User: A phenylalanine on one helix of this bacterial addiction module toxin sits in the middle of the site a nanobody is modelled to cover.

The target is: MYQVILEEPVQRQIRKLDPFVQKRLFRALVKLEKNPRAAGTKKLRGINDLYRLRVGDFRVLYQIEDDKLFVLVVALGHRRDIYRF

The starting nanobody is: QVQLQESGGGLVQAGDSLRLSCAASGRTSSLVAAGWFRQAPGKEREFVAGIILMVGDTHYADFVKGRFTISRDNVKNTVYLQMNSLKPEDTAVYYCAAGASVGGIGSGSAYTYWGQGTQVTVSS

The two are predicted to dock like this:
Amino acid sequence: MYQVILEEPVQRQIRKLDPFVQKRLFRALVKLEKNPRAAGTKKLRGINDLYRLRVGDFRVLYQIEDDKLFVLVVALGHRRDIYRF
Amino acid sequence: QVQLQESGGGLVQAGDSLRLSCAASGRTSSLVAAGWFRQAPGKEREFVAGIILMVGDTHYADFVKGRFTISRDNVKNTVYLQMNSLKPEDTAVYYCAAGASVGGIGSGSAYTYWGQGTQVTVSS
Repeated sequence: MYQVILEEPVQRQIRKLDPFVQKRLFRALVKLEKNPRAAGTKKLRGINDLYRLRVGDFRVLYQIEDDKLFVLVVALGHRRDIYRF
Repeated sequence: QVQLQESGGGLVQAGDSLRLSCAASGRTSSLVAAGWFRQAPGKEREFVAGIILMVGDTHYADFVKGRFTISRDNVKNTVYLQMNSLKPEDTAVYYCAAGASVGGIGSGSAYTYWGQGTQVTVSS
């Protein structure tokens, strides 16, 4: 299984969200431990093998290190705040 | 840096209960998950229970079978392991661990910080 590690800026963003959204996010993030490329994820082109997971109105960006079996969660954003597509 | 200190271990009889505590100090705001591990003499360290600190979601090893409960108090920066219906095979040194991972928390490699351990001995 993969370790799913949250960078500190992501942790701070999640702390500001209401408890229902926090639980939903953590439950989705935990699932990456079994398969970080499962349904609901998408590899983003042209950006250092970056992946996206959708959780409601939020987007989670993460990197996968298969050699060390870890997922590094590097960004969290609300769909309203992400203007690039 | 984070320091973890376990307490609450001791000698009890089979069927008794114990509550372990793990107090965290230092830069605890960087912690995402905490867990309990145990190691019996001559055996490898094994996962017992884990908790995601922000939301309180818990995970247990199969051998726990509802006998142990992990909980936390984020105000006191303390994690607990309530151990009920103790058996002689639960005899081990119990370690508290903490880190920044939310997935793979059943593996010791997911944890950056470790306590010194507290002995639990269950006599028949």

How do they fit together?

Expert: Numbering each chain sequentially, that residue is the target's Phe26. The binder's Ile52, Met54 and Val55 in CDR2 and Val102 in CDR3 gather around it. CDR3 also pairs backbones with a target strand at Val4 and Leu6, while CDR1 reaches the target's Leu6, Gln11 and Arg15. Every verdict on binding here rests on a predicted interface, so structures and outcomes alike are computed, not measured.

User: Each step modifies the running best, for now the starting design. The binder's Val55 lies against the target's Gln22, Lys23 and Phe26, and its backbone hydrogen-bonds to Lys23. Does Val55Gly enhance binding?

Expert: No, it greatly reduces predicted binding. The variant has no dependable placement on the target. Glycine probably uncovers that patch and loosens the loop.

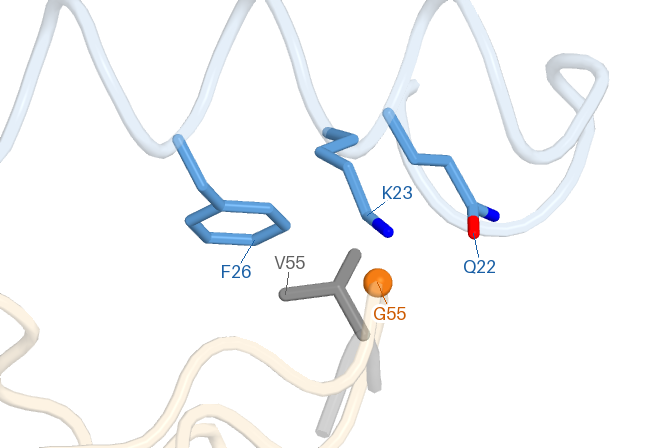
Val55Gly beside the target's Gln22, Lys23 and Phe26, with the old side chain gray, the new one orange and target residues blue. Each close-up shows one of several predicted models, with close polar atoms joined by dashes; the text goes by what most predictions agree on, which may be fewer bonds.

User: The binder's Ser29 makes a backbone hydrogen bond to the target's Arg15, and Asp57 forms salt bridges with the target's Lys23 and Arg27. Weaker or stronger: the binder with Ser29Asn+Asp57Glu?

Expert: Much weaker, by prediction. Asn29 keeps its bond and the binder's Ser101 gains one to the target's Val4 backbone, but Glu57 holds only Arg27. The missing bridge is a plausible cause, though this step cannot separate the substitutions.

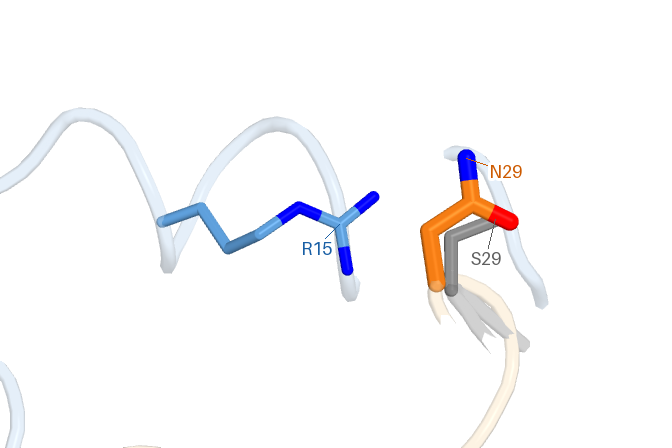
Ser29Asn beside the target's Arg15.

User: Is Val55Trp+Asp57Glu, changing both binder residues that meet the target's Lys23, likely to make the binder stickier?

Expert: No, likely far less sticky. No reliable complex emerges. Tryptophan may be too large for valine's place, but either substitution could contribute.

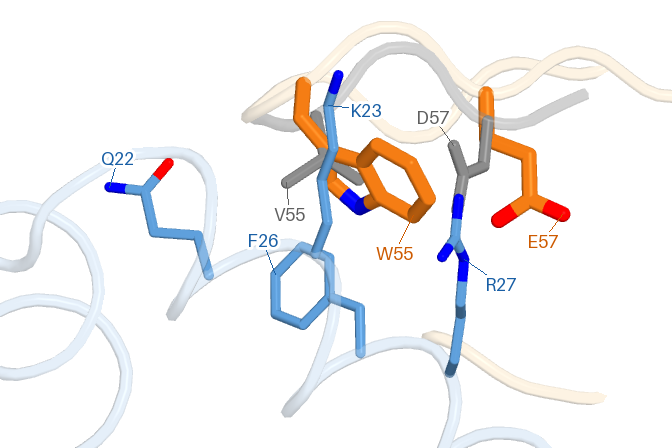
Val55Trp+Asp57Glu with the target's Gln22, Lys23, Phe26 and Arg27.

User: The binder's Ser101 only grazes the target's Gln3, Val4 and Ile5. Does Ser101Phe enhance binding?

Expert: No, predicted binding falls sharply, and the binder's position becomes uncertain. Both neighbors of Ser101 pair with the target's backbone, so a large ring here may disrupt that pairing.

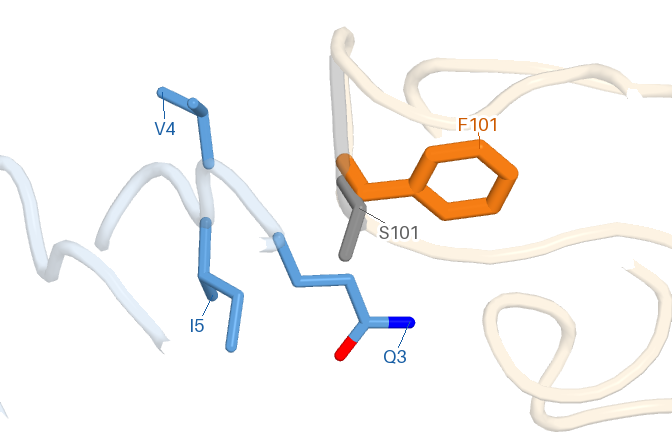
Ser101Phe beside the target's Gln3, Val4 and Ile5.

User: Ala110, in the binder's CDR3, rests against the target's Gln3. Weaker or stronger with Ala110Pro?

Expert: Weaker, in the prediction. Proline hardly reaches Gln3, the binder's Ser109 loses a hydrogen bond to that residue, and its Val32 leaves the target's Leu6. Proline's constrained backbone may reshape the loop.

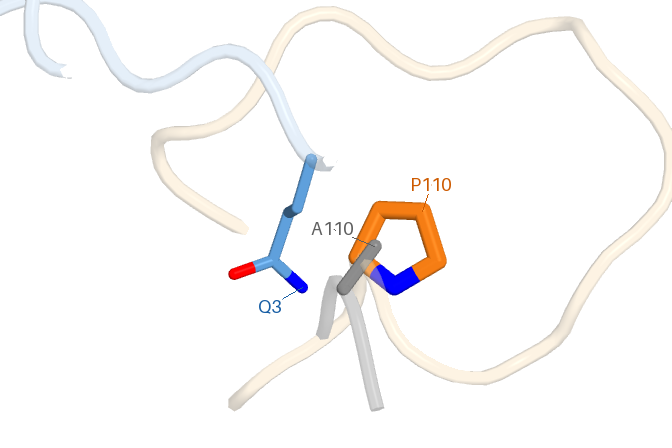
Ala110Pro beside the target's Gln3.

User: The binder's Gly103 shares a backbone hydrogen bond with the target's Val4, close to the lightly engaged Ser101. Is Ser101Arg+Gly103Ser likely to make it stickier?

Expert: No, likely much less sticky. The modelled binder finds no trustworthy arrangement. Bulk at 101 would fit the phenylalanine result, but the effect of Ser103 is not isolated.

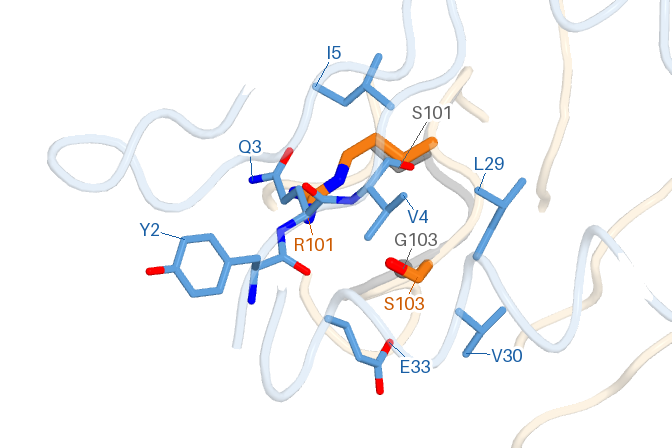
Ser101Arg+Gly103Ser laid onto the earlier design's pose, near the target's Gln3, Val4, Ile5, Val30 and Glu33.

User: Does Gly103Ala alone, at that backbone link to the target's Val4, enhance binding?

Expert: No, it reduces predicted binding greatly. Alanine touches the target's Val4 and Glu33 but lacks the backbone bond. Although the binder's Ser101 gains a bond to Val4, its Val102 loses the target's Leu29 and Val30, and its Val32 loses Leu6. The loop seems to shift at the expense of hydrophobic contact.

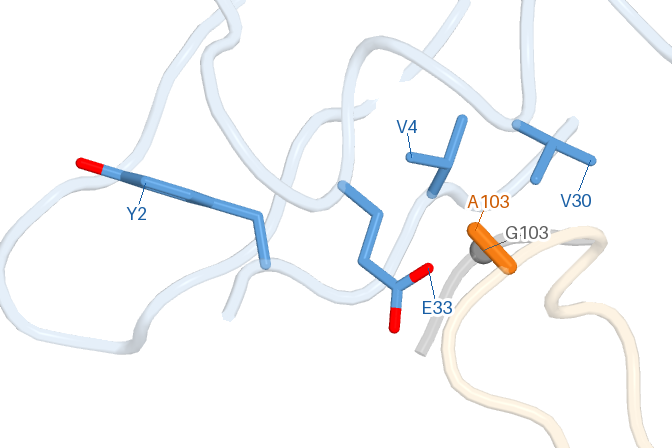
Gly103Ala among the target's Tyr2, Val4, Val30 and Glu33.

User: Leu31, in the binder's CDR1, just brushes the target's Gln11 and Arg15. Weaker or stronger with Leu31Ile?

Expert: Neither; predicted binding is about the same, so leucine stays. Isoleucine is equally peripheral, which probably explains it. Elsewhere the binder's Ser101 gains a bond to the target's Val4, while its Val102 loses Leu29.

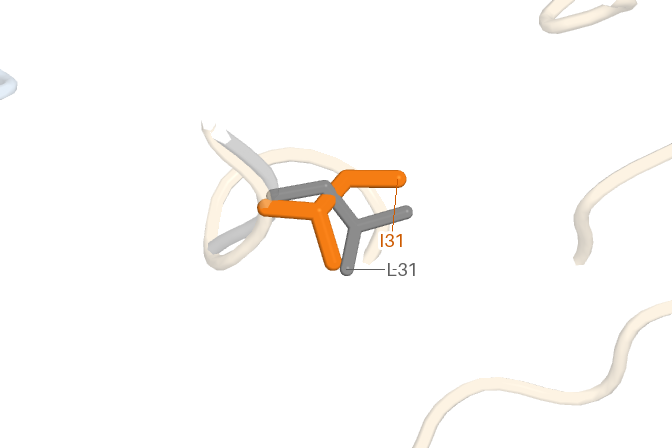
Leu31Ile, with no target residue close enough to be drawn.

User: The backbone of the binder's Gly104 hydrogen-bonds to the target's Glu33. Is Gly104Tyr likely to make it stickier?

Expert: No, likely less sticky. Yet tyrosine keeps that bond and adds contact with the target's Met1, and the binder's Ser101 again bonds to Val4. The contacts don't explain the decline.

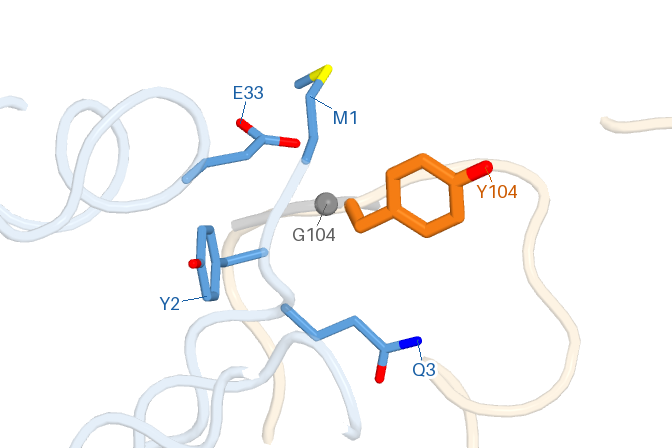
Gly104Tyr near the target's Met1, Tyr2, Gln3 and Glu33.

User: Does Asp57Glu by itself, at the salt bridges to the target's Lys23 and Arg27, enhance binding?

Expert: No, it cuts predicted binding severely. Glutamate again bridges only Arg27, and the binder's Val32 loses the target's Leu6. The charge is unchanged, so the extra methylene probably misplaces it. This could be enough to account for both earlier pairs containing Asp57Glu.

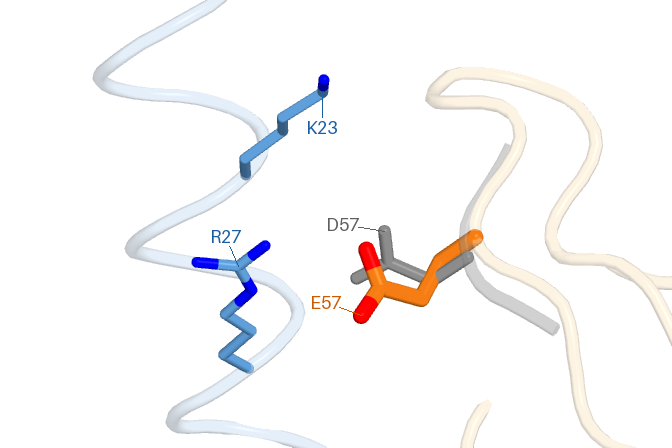
Asp57Glu with the target's Lys23 and Arg27.

User: The binder's Ser29 reaches the target's Arg15 through its backbone. Weaker or stronger with Ser29Glu?

Expert: Neither, as predicted binding hardly moves, and serine stays. Glutamate keeps the backbone bond but forms no salt bridge with Arg15. A nearby opposite charge evidently need not pair up.

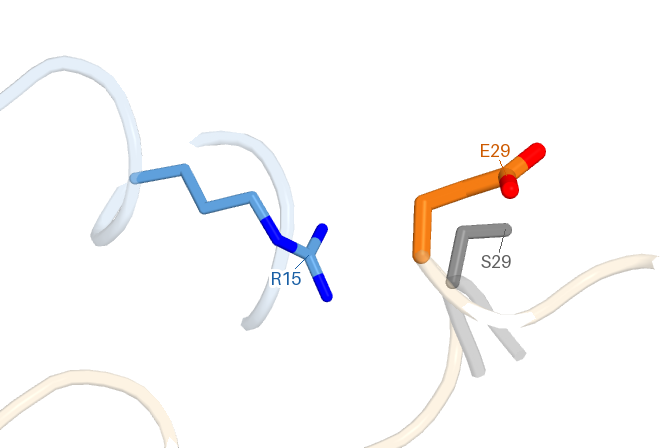
Ser29Glu beside the target's Arg15.

User: The binder's Gly103 has its backbone bond to the target's Val4, while Ile105 makes no lasting target contact. Is Gly103Arg+Ile105Ser likely to make it stickier?

Expert: Yes, likely stickier, and this becomes the running best. Arg103 gives up the backbone bond and lies against the target's Val30, while Ser105 stays clear of the target. Arginine may reach surface that alanine cannot, and serine may suit an exposed position, but neither can be credited alone.

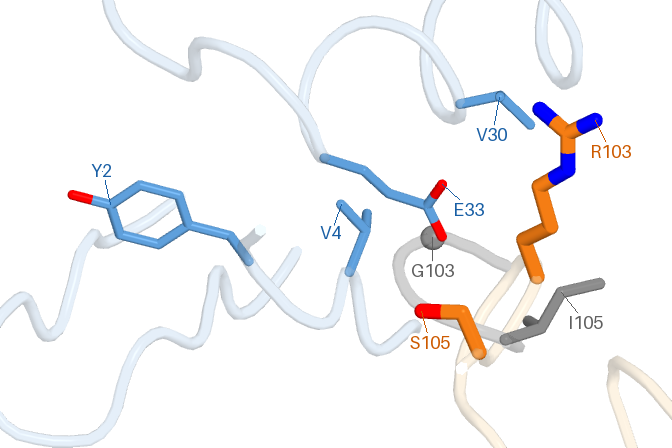
Gly103Arg+Ile105Ser near the target's Tyr2, Val4, Val30 and Glu33.

User: The binder's Ala100 pairs backbones with the target's Leu6. Does adding Ala100Ser enhance binding?

Expert: Yes, it enhances predicted binding, and joins Arg103 and Ser105 in the running best. Serine keeps the same backbone bond and shows no new target contact, leaving the gain unexplained.

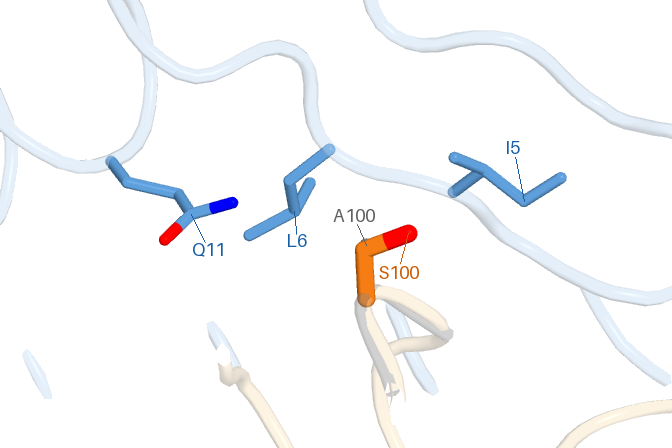
Ala100Ser near the target's Ile5, Leu6 and Gln11.

User: The binder's Asp57 still bridges the target's Lys23 and Arg27. Weaker or stronger with Asp57Gln?

Expert: Far weaker, by prediction. Both bridges vanish, glutamine merely skims the target's Val30, and the binder's Val55 loses its backbone bond to Lys23. Taken with glutamate, this suggests that both negative charge and short reach matter.

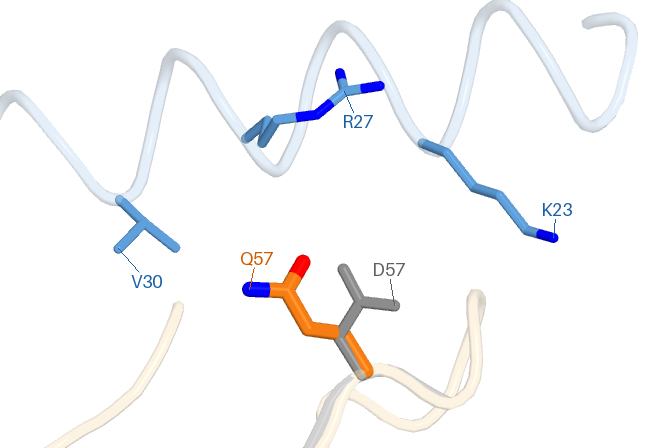
Asp57Gln with the target's Lys23, Arg27 and Val30.

User: In the running best, the binder's Val32 nestles against the target's Leu6, Gln11 and Phe26. Is Val32Leu likely to make it stickier?

Expert: No, likely less sticky. Leucine keeps Leu6 and Gln11 but loses Phe26. Also gone are the salt bridge from the binder's own Arg27 to the target's Glu8, and the hydrogen bonds from its Ser100 to Leu6 and its Ser109 to Gln3. The longer side chain may nudge the loops out of place.

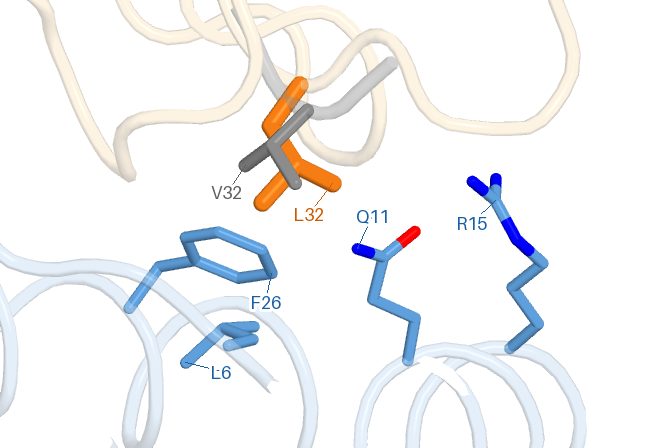
Val32Leu among the target's Leu6, Gln11, Arg15 and Phe26.

User: Does Val55Tyr enhance binding, where the binder's valine meets the target's Gln22, Lys23 and Phe26?

Expert: No, it greatly reduces predicted binding, with no convincing docked structure. Alongside the glycine and tryptophan variants, this points to a space suited to a compact hydrophobic side chain.

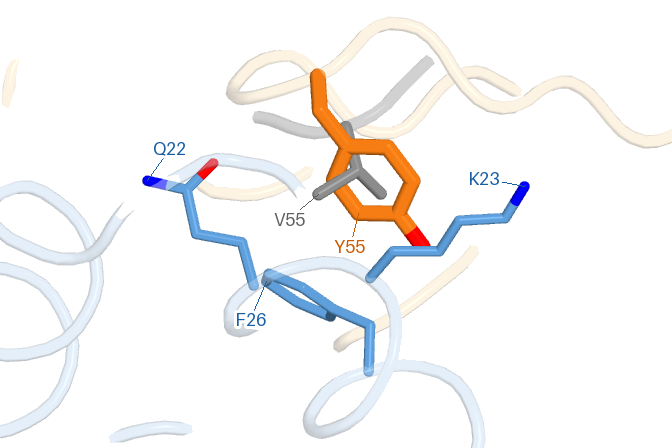
Val55Tyr beside the target's Gln22, Lys23 and Phe26.

User: The binder's Ile52 leans on the target's Phe26. Weaker or stronger with Ile52Tyr?

Expert: Much weaker, in the prediction, and the placement is unreliable. Aromatic rings can stack, but the binder's other side chains around Phe26 probably leave no room for one.

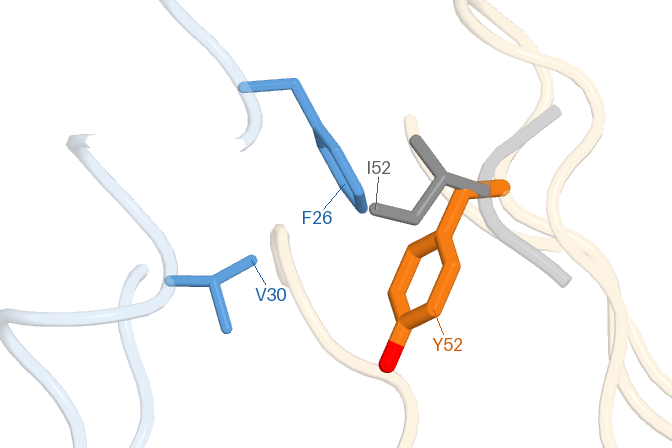
Ile52Tyr near the target's Phe26 and Val30.

User: The binder's Leu31 now makes only glancing contact with the target's Gln11. Is Leu31Thr likely to make it stickier?

Expert: No, likely unchanged, so leucine remains. Threonine lightly touches the target's Gln11 and Arg15. As with isoleucine, the side chain seems too marginal to matter much.

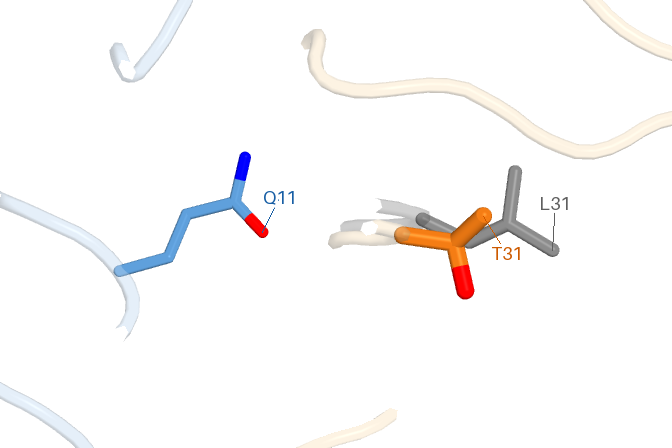
Leu31Thr beside the target's Gln11.

User: The binder's Gly104 now scarcely reaches the target's Glu33. Does Gly104Leu enhance binding?

Expert: Yes, it enhances predicted binding and becomes the running best. Leucine itself only grazes the target's Gln3, but the binder's Ser105 settles against Gln3 and its Tyr111 against Ile5 and Phe70. The binder's Ala110 loses Gln3, and its Val55 loses the backbone bond to Lys23. The benefit probably comes from a rearranged CDR3. Tyrosine was tried here before the other loop changes, so the two are not directly comparable.

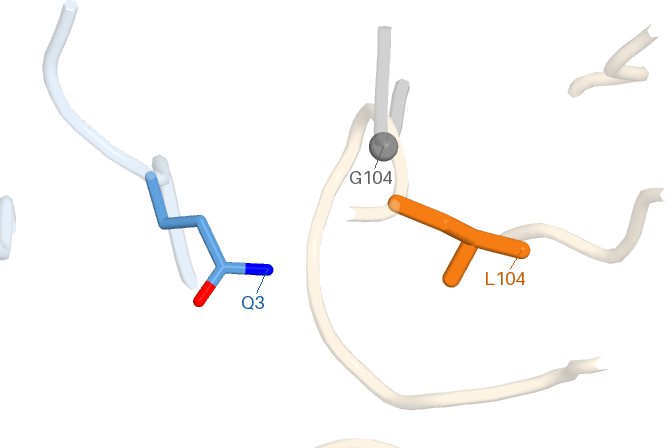
Gly104Leu beside the target's Gln3.

User: Which design is best overall?

Expert: The one carrying Ala100Ser+Gly103Arg+Gly104Leu+Ile105Ser, all in CDR3. It is predicted to bind far better than the start, with a confidently modelled interface in which Arg103 forms a salt bridge with the target's Glu33.

Its sequence is: QVQLQESGGGLVQAGDSLRLSCAASGRTSSLVAAGWFRQAPGKEREFVAGIILMVGDTHYADFVKGRFTISRDNVKNTVYLQMNSLKPEDTAVYYCAAGSSVRLSGSGSAYTYWGQGTQVTVSS

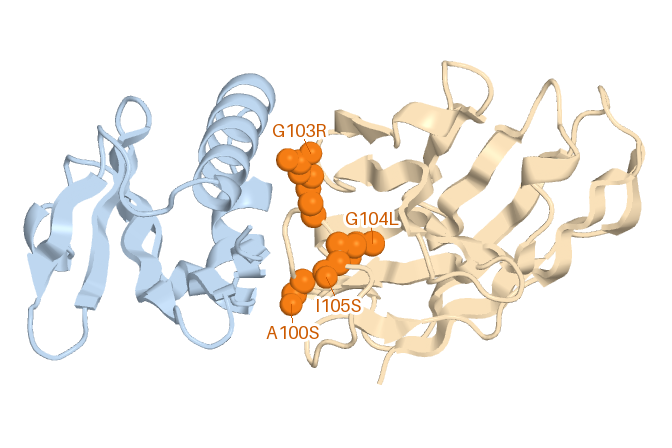
The whole final complex, with the target pale blue, the binder pale orange and the side chains that differ from the start as orange spheres.

User: What does this target want from a binder?

Expert: The predictions favor a close hydrophobic fit around the target's Phe26, supplied by the binder's Val32, Ile52, Met54, Val55 and Val102. Met54 and Val102 have broad contacts, but neither is tested by substitution. For the target's Lys23 and Arg27, they favor aspartate at binder position 57, short and negative enough to bridge both.

Along the target's strand, they favor backbone pairing from binder positions 100 and 102 to Leu6 and Val4, with small serines at 100 and 101. Beyond that, they favor Arg103, Leu104 and Ser105 as a set, with arginine meeting the target's Glu33 and Tyr111 covering its Ile5 and Phe70.

Binder positions 29 and 31 tolerate the single substitutions tried, without gain. The predictions argue against aromatics at 52 and 55, glycine at 55, leucine at 32, glutamate or glutamine at 57 and bulk at 101. In the starting loop, they also disfavor alanine at 103, tyrosine at 104 and proline at 110.